Target, profilin from a jawed vertebrate: MSSWQAYITCLLEDGLCRDAAVVAISPRQILAARKGGLLEQMTAEEIDTILGPDRRSFFTQGLTIGGKRCSVIRDNLLTKGDHTMDIRIKWVDKDNPGYSLALAKANRVFIIIQGKRGIHGGTLNKKAFQMADYIRNTGC

Starting antibody Fv: VH: QITLKESGPTLVKPTQTLTLTCTFSGFSISEPYMAASWIRQPPGKALEWLASIHSADVKFYNPSLKSRLTVTKDTSKNQVVLTMTNMDPVDTATYYCAREGPLSLDYWGQGTLVTVSS VL: DIQMTQSPSSLSTSVGDRVTITCRASQDVLTYVAWYQQKPGKAPKLLIYDASKLQSGVASRFSGSGSGTDFTFTISSLQPEDVATYFCQQNLYLPLTFGQGTKLEIK

Predicted starting complex, target first:
Amino acid sequence: MSSWQAYITCLLEDGLCRDAAVVAISPRQILAARKGGLLEQMTAEEIDTILGPDRRSFFTQGLTIGGKRCSVIRDNLLTKGDHTMDIRIKWVDKDNPGYSLALAKANRVFIIIQGKRGIHGGTLNKKAFQMADYIRNTGC
Amino acid sequence: QITLKESGPTLVKPTQTLTLTCTFSGFSISEPYMAASWIRQPPGKALEWLASIHSADVKFYNPSLKSRLTVTKDTSKNQVVLTMTNMDPVDTATYYCAREGPLSLDYWGQGTLVTVSS
Amino acid sequence: DIQMTQSPSSLSTSVGDRVTITCRASQDVLTYVAWYQQKPGKAPKLLIYDASKLQSGVASRFSGSGSGTDFTFTISSLQPEDVATYFCQQNLYLPLTFGQGTKLEIK
């Protein structure tokens, strides 16, 4: 069991998130995630798109996370002082509603959280930012 | 500025329960995502991780000792507490607490030697 | 559990010499290795984290390298105050596990 699993449990404890993952930036690897969740299914290609130098194409083309089509709402992931990215899983139908996602990058990892239904992206962004800031201050 | 100090008995009889307290100064254990660890070192032997406690009351124990260990925190006193049941002479060691991050144990207490003998 | 195996178990060398200590993990731990110095009767002190990063306040003669399963800790020029036991530790997987230590002495 990864020692990063403690951080997944911490992220989920307040009941705002339905999923969470910690992802290594190099290599492109999931270090911990909620078992059986969407974020556990992220591929190296999806992670490359998230971390890649092309910060424009995904606004028009979208991206996928765990194979689910997503819209990028806001991108400051590689922007000093912010390091966050806001994403929304595209609504498909009433049985497959959209969900907000927030990403925040530290030095060695990024975290990604999926809000429960009705949780605002701004709330998730703040939560992701605070965790990544803690991790960054530990040197990671 | 961050310091940790272990306190508790230095002599325990076999079968008794050990309770050790780690007191933090210069840092609040209520900080989001903070974690603390307990580690022991028998004389002349390697360090052995015992338990960790995280900010959301998330706890992990060394599987070899899990049935004997309990870790808790008292945020009002800025303390982390380790309880270890059914002590045996082989549990004689120096017990340390440390602040745990994702890459290291960056601040350690001075340690307390606990001797288990009749 | 991930076993961390250090080599050598003890080392005696001269002031100014380059010291190399190795650590092998029984499984891939990426770069999640830390190195500690422990002087007699004292708590361990963190020197290196994330395989190669120097902890704040630690002398630049200490360094680390490696990834995956093979890790190296180096003292570029041994000083008298470096007499201690050195431990590697992996922190990617639970239980957290330490190497058995390398006792470093001066001739």

The site spans two profilin helices, one carrying Ser3, Trp4, Ala6, Tyr7 and Cys10, the other Gln130, Met131, Tyr134 and Thr138. Loop residues Met1, Ser2, Pro27, Arg108, Gly139 and Cys140 border them. The antibody's heavy chain (HC) covers much of the helical surface, while its light chain (LC) meets the target's N-terminus and Arg108.

Antibody residues carry HC or LC, and unprefixed residues are profilin's. Numbering is sequential along each chain. All structures and effects here come from comparing computed models of the interface, and none is measured. The baseline is the best design so far, initially the starting Fv.

## Variant 1: HC H54F

What happens when HC H54F replaces a CDR-H2 histidine with phenylalanine?

Result: The edit is predicted to be advantageous and enters the baseline. HC His54 rests against Ala6 alone, whereas HC Phe54 also reaches Tyr7 and Cys10. Nearby, HC Tyr33 gains Tyr7 and Leu11, and HC Val58 trades Ala6 for Cys10. A larger, nonpolar ring probably suits this mostly hydrophobic helix face.

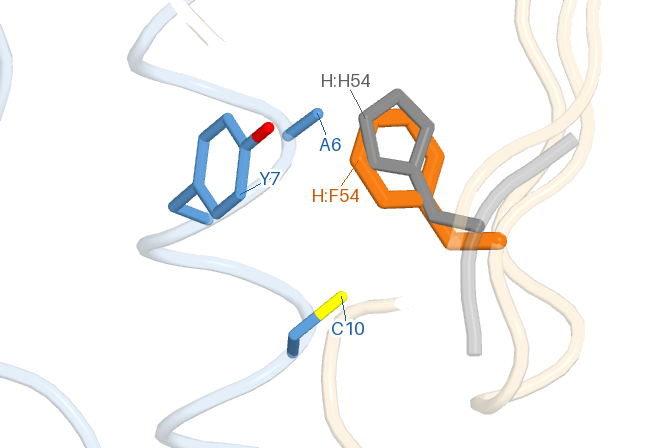
HC H54F beside Ala6, Tyr7 and Cys10, with the old side chain gray, the new one orange and target residues blue. Each close-up shows one of several predicted models, with close polar atoms joined by dashes; the text goes by what most predictions agree on, which may be fewer bonds.

## Variant 2: HC L105F, LC K53R, LC Y93D

How do HC L105F in CDR-H3, LC K53R in CDR-L2 and LC Y93D in CDR-L3 fare together?

Result: The variant ranks far worse and is dropped. In the baseline, HC Leu105 has no steady target contact, LC Lys53 hydrogen-bonds to the Gly139 backbone near Arg108, and LC Tyr93 lies against Ser2. The variant cannot be placed reliably on profilin, and no single edit can be blamed.

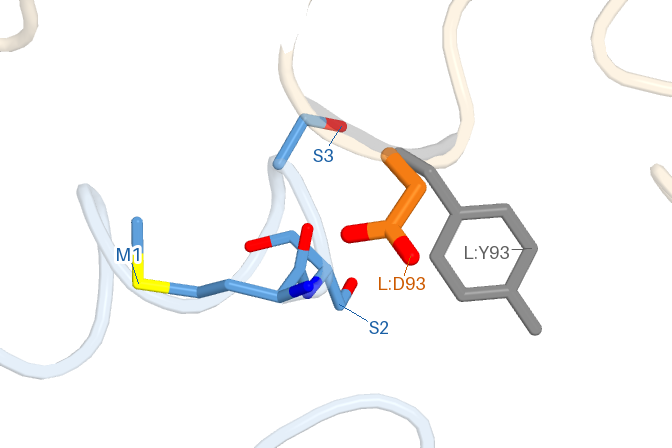
LC Y93D laid onto the earlier design's pose, with Met1, Ser2 and Ser3.

## Variant 3: LC Y93V

What does LC Y93V do as a lone edit?

Result: Predicted binding is far weaker, so tyrosine stays. LC Val93 only grazes Met1, Ser2 and Ser3, where tyrosine sits against Ser2, and HC Tyr33 loses Tyr7. A short, branched side chain may unsettle CDR-L3, whose neighboring residues hydrogen-bond to the target's N-terminal backbone.

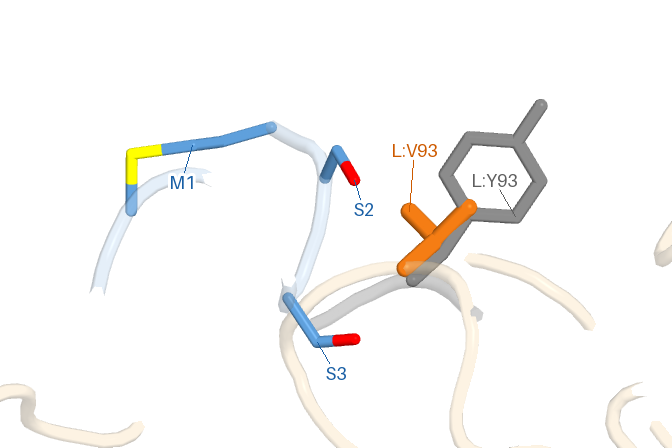
LC Y93V with Met1, Ser2 and Ser3.

## Variant 4: HC L103H

How does CDR-H3 respond to HC L103H?

Result: The edit is computed to be highly unfavorable and is discarded. HC Leu103 covers Gly139 and Cys140 at the target's C-terminus, while the histidine variant yields no dependable arrangement. This patch may need an aliphatic side chain more than a polar ring.

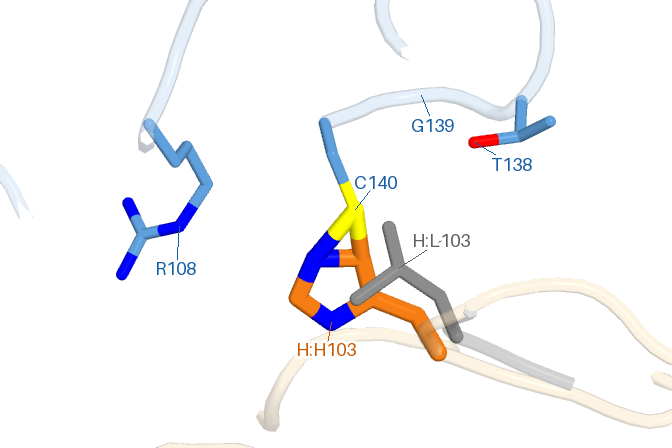
HC L103H with Arg108, Thr138, Gly139 and Cys140.

## Variant 5: LC D50Q

What follows when LC D50Q puts a neutral amide in CDR-L2?

Result: Predicted affinity falls sharply, and the baseline stands. LC Asp50 forms a salt bridge with Arg108, which glutamine cannot reproduce. Losing that charge pair is a likely cause, although the variant's placement is too uncertain to show new contacts.

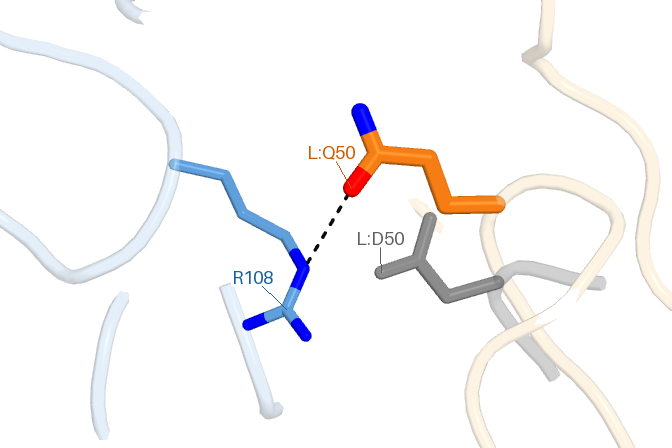
LC D50Q with Arg108.

## Variant 6: HC Y33F, LC L30F, LC Y49L

What is the joint effect of HC Y33F in CDR-H1, LC L30F in CDR-L1 and the framework edit LC Y49L?

Result: The set is predicted to be severely damaging and is not kept. In the baseline, HC Tyr33 spans both helices, touching Tyr7, Cys10, Leu11, Met131 and Tyr134. LC Leu30 meets Pro27, and LC Tyr49 skims Thr138 and Gly139. Removing a hydroxyl from so central a tyrosine could matter, but the edits are not separated and the modelled complex is unreliable.

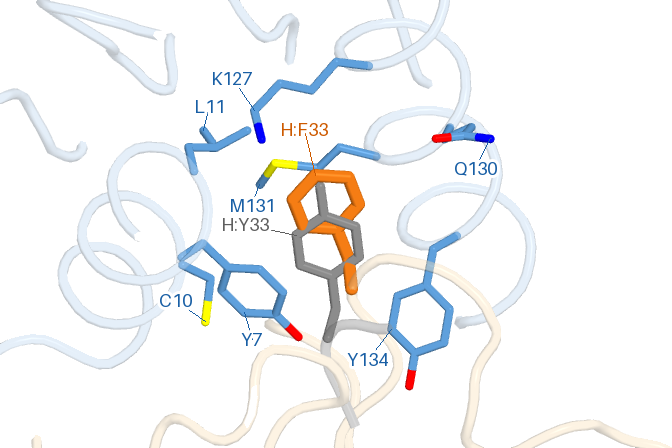
HC Y33F among Tyr7, Cys10, Leu11, Met131 and Tyr134.

## Variant 7: LC T31D

How does adding a negative charge to CDR-L1 through LC T31D affect the design?

Result: It ranks worse, so threonine remains. The hydrogen bond from LC Thr31 to Arg108 becomes a salt bridge, an apparent gain that does not explain the outcome. Since LC Asp50 already pairs with Arg108, another carboxylate may cost more in repulsion and lost hydration than it returns.

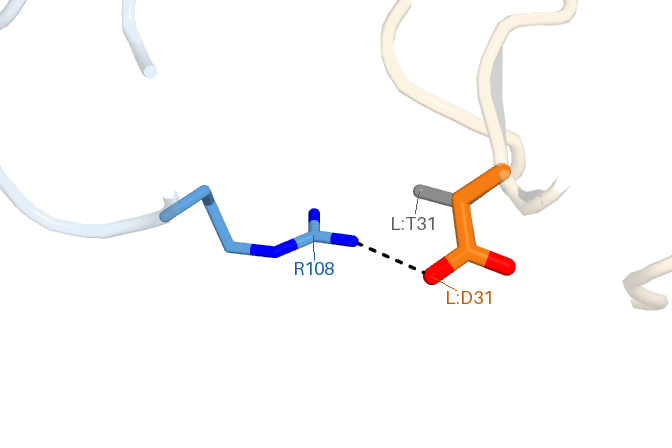
LC T31D with Arg108.

## Variant 8: HC F54P

What comes of placing proline in CDR-H2 with HC F54P?

Result: Predicted binding is much weaker, and phenylalanine is retained. The ring that covers Ala6, Tyr7 and Cys10 is gone, and no trustworthy binding geometry emerges. Proline lacks that reach and may also distort the loop backbone.

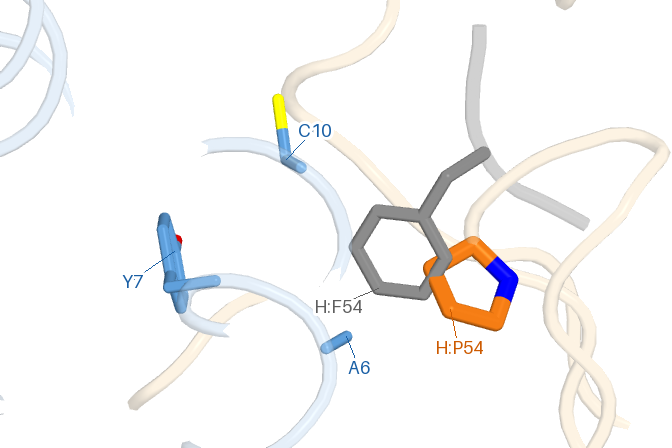
HC F54P with Ala6, Tyr7 and Cys10.

## Variant 9: HC F54V

How does valine fare at the same position, in HC F54V?

Result: This variant ranks far worse and is set aside. HC Val54 keeps Cys10 but loses Ala6 and Tyr7. HC Tyr33 loses Leu11, and HC Ala56 leaves Cys10 and Glu13. HC Val58 regains Ala6 and HC Ser55 hydrogen-bonds to Glu13, but the negative HC Asp57 also approaches that glutamate. Hydrophobicity without the ring's size seems insufficient.

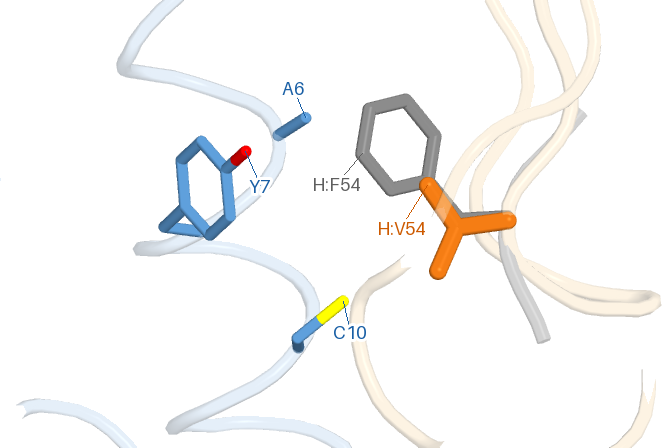
HC F54V with Ala6, Tyr7 and Cys10.

## Variant 10: LC Y32M

What happens when LC Y32M exchanges a CDR-L1 ring for a flexible side chain?

Result: The edit is predicted to be tolerated, with no clear gain, so the baseline is unchanged. LC Tyr32 lies against Trp4 and hydrogen-bonds to it, while methionine only brushes Trp4, Leu31 and Arg108. LC Leu30 gains Gln29, but HC contacts with Leu11, Glu13 and Gly139 lapse. The contacts do not explain why these losses cost so little.

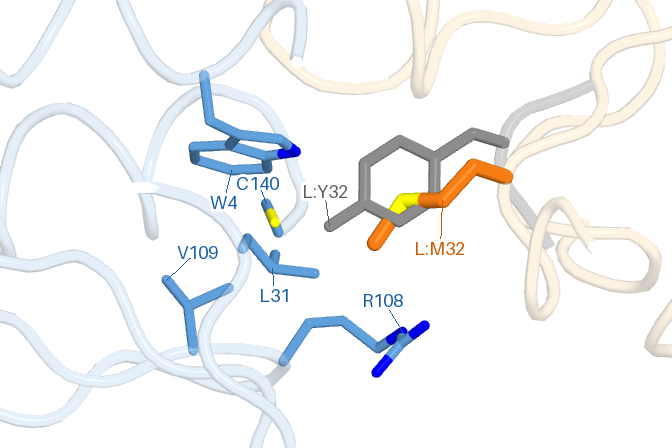
LC Y32M with Trp4, Leu31, Arg108, Val109 and Cys140.

## Variant 11: HC F54S, HC V58L, LC T31S

Where does a variant combining HC F54S, HC V58L and LC T31S rank?

Result: It ranks far worse, and none of the edits is carried forward. In the baseline, HC Phe54 and HC Val58 together cover Ala6, Tyr7, Thr9 and Cys10, while LC Thr31 hydrogen-bonds to Arg108. The variant's position on profilin is unresolved. Ring loss would fit the proline and valine results, though the other edits may contribute.

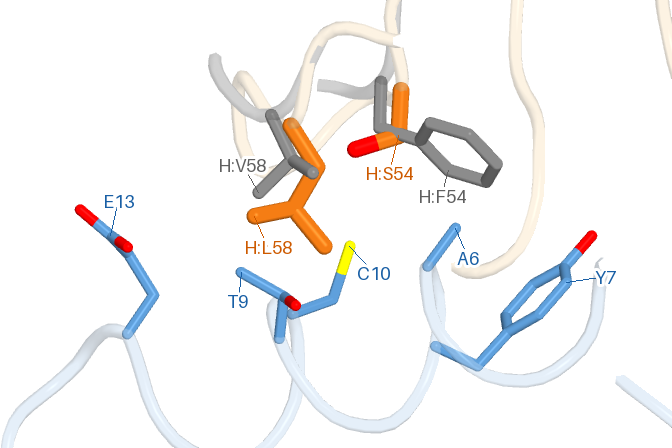
HC V58L and HC F54S laid onto the earlier design's pose, with Ala6, Tyr7, Thr9, Cys10 and Glu13.

## Variant 12: HC G101D

What is the effect of HC G101D, which gives a CDR-H3 position an acidic side chain?

Result: Predicted affinity rises, making this the new baseline. HC Gly101 has only marginal contact with Tyr7 and Tyr134, whereas HC Asp101 settles against Thr138. HC Pro32 also gains Gln130. No salt bridge appears, so the benefit may come from fuller contact or an altered loop shape.

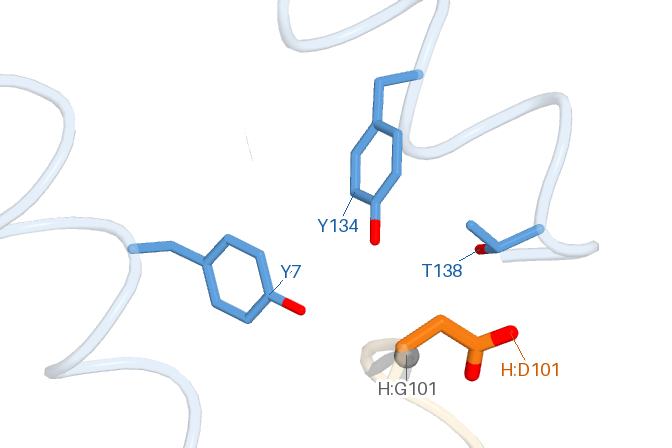
HC G101D with Tyr7, Tyr134 and Thr138.

## Variant 13: HC F60E, HC E100W, LC K53R

How do HC F60E in CDR-H2, HC E100W in CDR-H3 and LC K53R act together?

Result: The combination is computed to be favorable, and all three edits join the baseline. HC Glu60 keeps the phenylalanine's contact with Ala6 but loses Met1. HC Trp100 reaches Ser3, where glutamate merely skirts Tyr134. LC Arg53 preserves the hydrogen bond to the Gly139 backbone and rests against that residue, without lysine's close approach to the like-charged Arg108. LC Leu92 loses a backbone hydrogen bond to Ser2.

Added packing and reduced repulsion are plausible causes, but the credit cannot be divided. LC K53R also appears in variant 2, which shows how little a group's outcome says about one member.

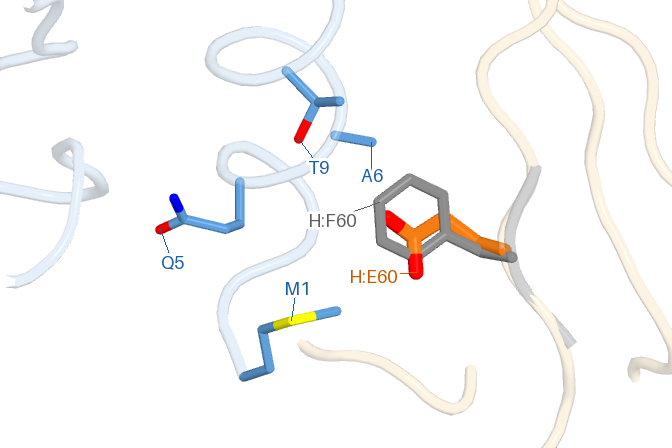
HC F60E with Met1, Gln5, Ala6 and Thr9.

## Variant 14: LC Y93F

What changes when LC Y93F removes just a hydroxyl?

Result: Predicted binding is about the same, and the baseline keeps tyrosine. LC Phe93 makes only glancing contact with Met1, Ser2 and Ser3, much as valine does. Loosening the Ser2 contact therefore cannot alone explain variant 3, and the aromatic ring may instead support the loop's shape.

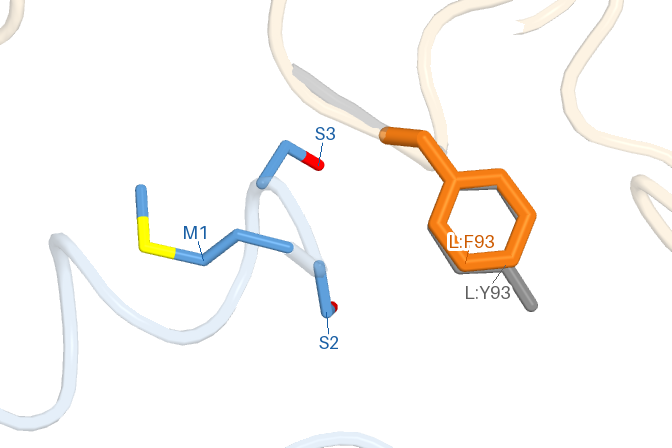
LC Y93F with Met1, Ser2 and Ser3.

## Variant 15: HC A56G, HC P102L, LC Y32F

What do HC A56G in CDR-H2, HC P102L in CDR-H3 and LC Y32F do in combination?

Result: Predicted affinity falls, so the edits are left out. HC Gly56 loses alanine's contact with Cys10 and scarcely reaches Glu13. HC Leu102 retains proline's contacts with Trp4, Tyr7, Tyr134 and Thr138 and adds Ile135. LC Phe32 stays against Trp4 without the hydrogen bond and gains Cys140.

Elsewhere, HC gains contacts with Ala6, Tyr7 and Tyr134 but loses others with Gln130 and Ser3. Adding glycine and removing proline may loosen the loops, although no edit is isolated.

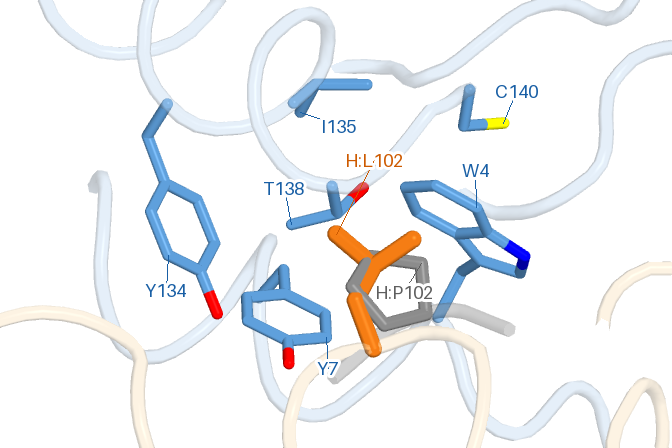
HC P102L with Trp4, Tyr7, Tyr134, Ile135, Thr138 and Cys140.

## Variant 16: HC P32D

How does HC P32D in CDR-H1 compare with the baseline?

Result: The two rank about equally, and proline stays. HC Pro32 leans on Gln130, whereas aspartate only brushes Tyr134, and HC Tyr33 loses Gln130 too. Contact with this glutamine appears to contribute little.

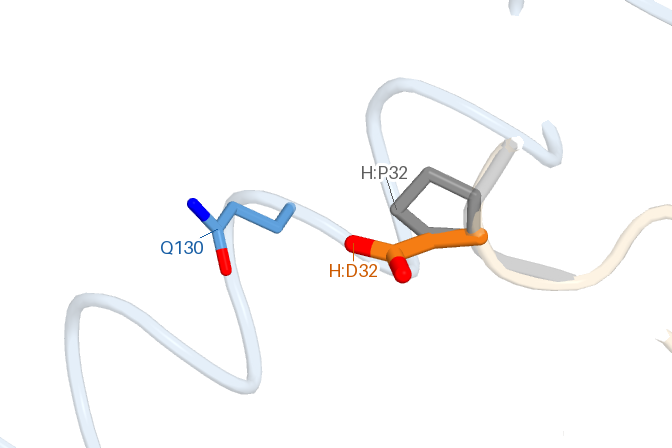
HC P32D with Gln130.

## The resulting design

The best design is variant 13, which carries HC H54F, HC F60E, HC E100W, HC G101D and LC K53R. It ranks far better than the start, and its interface is predicted with confidence.

Final sequence: VH: QITLKESGPTLVKPTQTLTLTCTFSGFSISEPYMAASWIRQPPGKALEWLASIFSADVKEYNPSLKSRLTVTKDTSKNQVVLTMTNMDPVDTATYYCARWDPLSLDYWGQGTLVTVSS VL: DIQMTQSPSSLSTSVGDRVTITCRASQDVLTYVAWYQQKPGKAPKLLIYDASRLQSGVASRFSGSGSGTDFTFTISSLQPEDVATYFCQQNLYLPLTFGQGTKLEIK

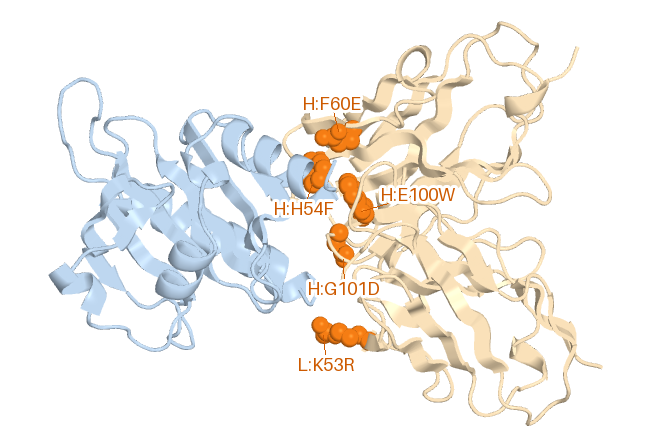
The whole final complex, with profilin pale blue, the antibody pale orange and side chains that differ from the start as orange spheres.

## What this profilin wants from a binder

The predictions favor aromatic coverage of the helices, with HC Phe54 over Ala6, Tyr7 and Cys10, and HC Tyr33 reaching across to Met131 and Tyr134. In CDR-H3, they favor HC Asp101 against Thr138 and an aliphatic HC Leu103 over Gly139 and Cys140, with HC Pro102 touching both helices. The case for HC Tyr33 and HC Pro102 rests on contacts and grouped edits, and HC Glu60, HC Trp100 and LC Arg53 are supported only as a set.

On LC, the predictions favor an acidic LC Asp50 and a neutral LC Thr31 facing Arg108. They also favor an aromatic residue at LC position 93, within the loop that hydrogen-bonds to Met1 and Ser3. There is some latitude for methionine at LC position 32 and aspartate at HC position 32.

The computed outcomes argue against small side chains at HC position 54, histidine at HC position 103, valine at LC position 93, and either removing the acid at LC position 50 or adding one at LC position 31.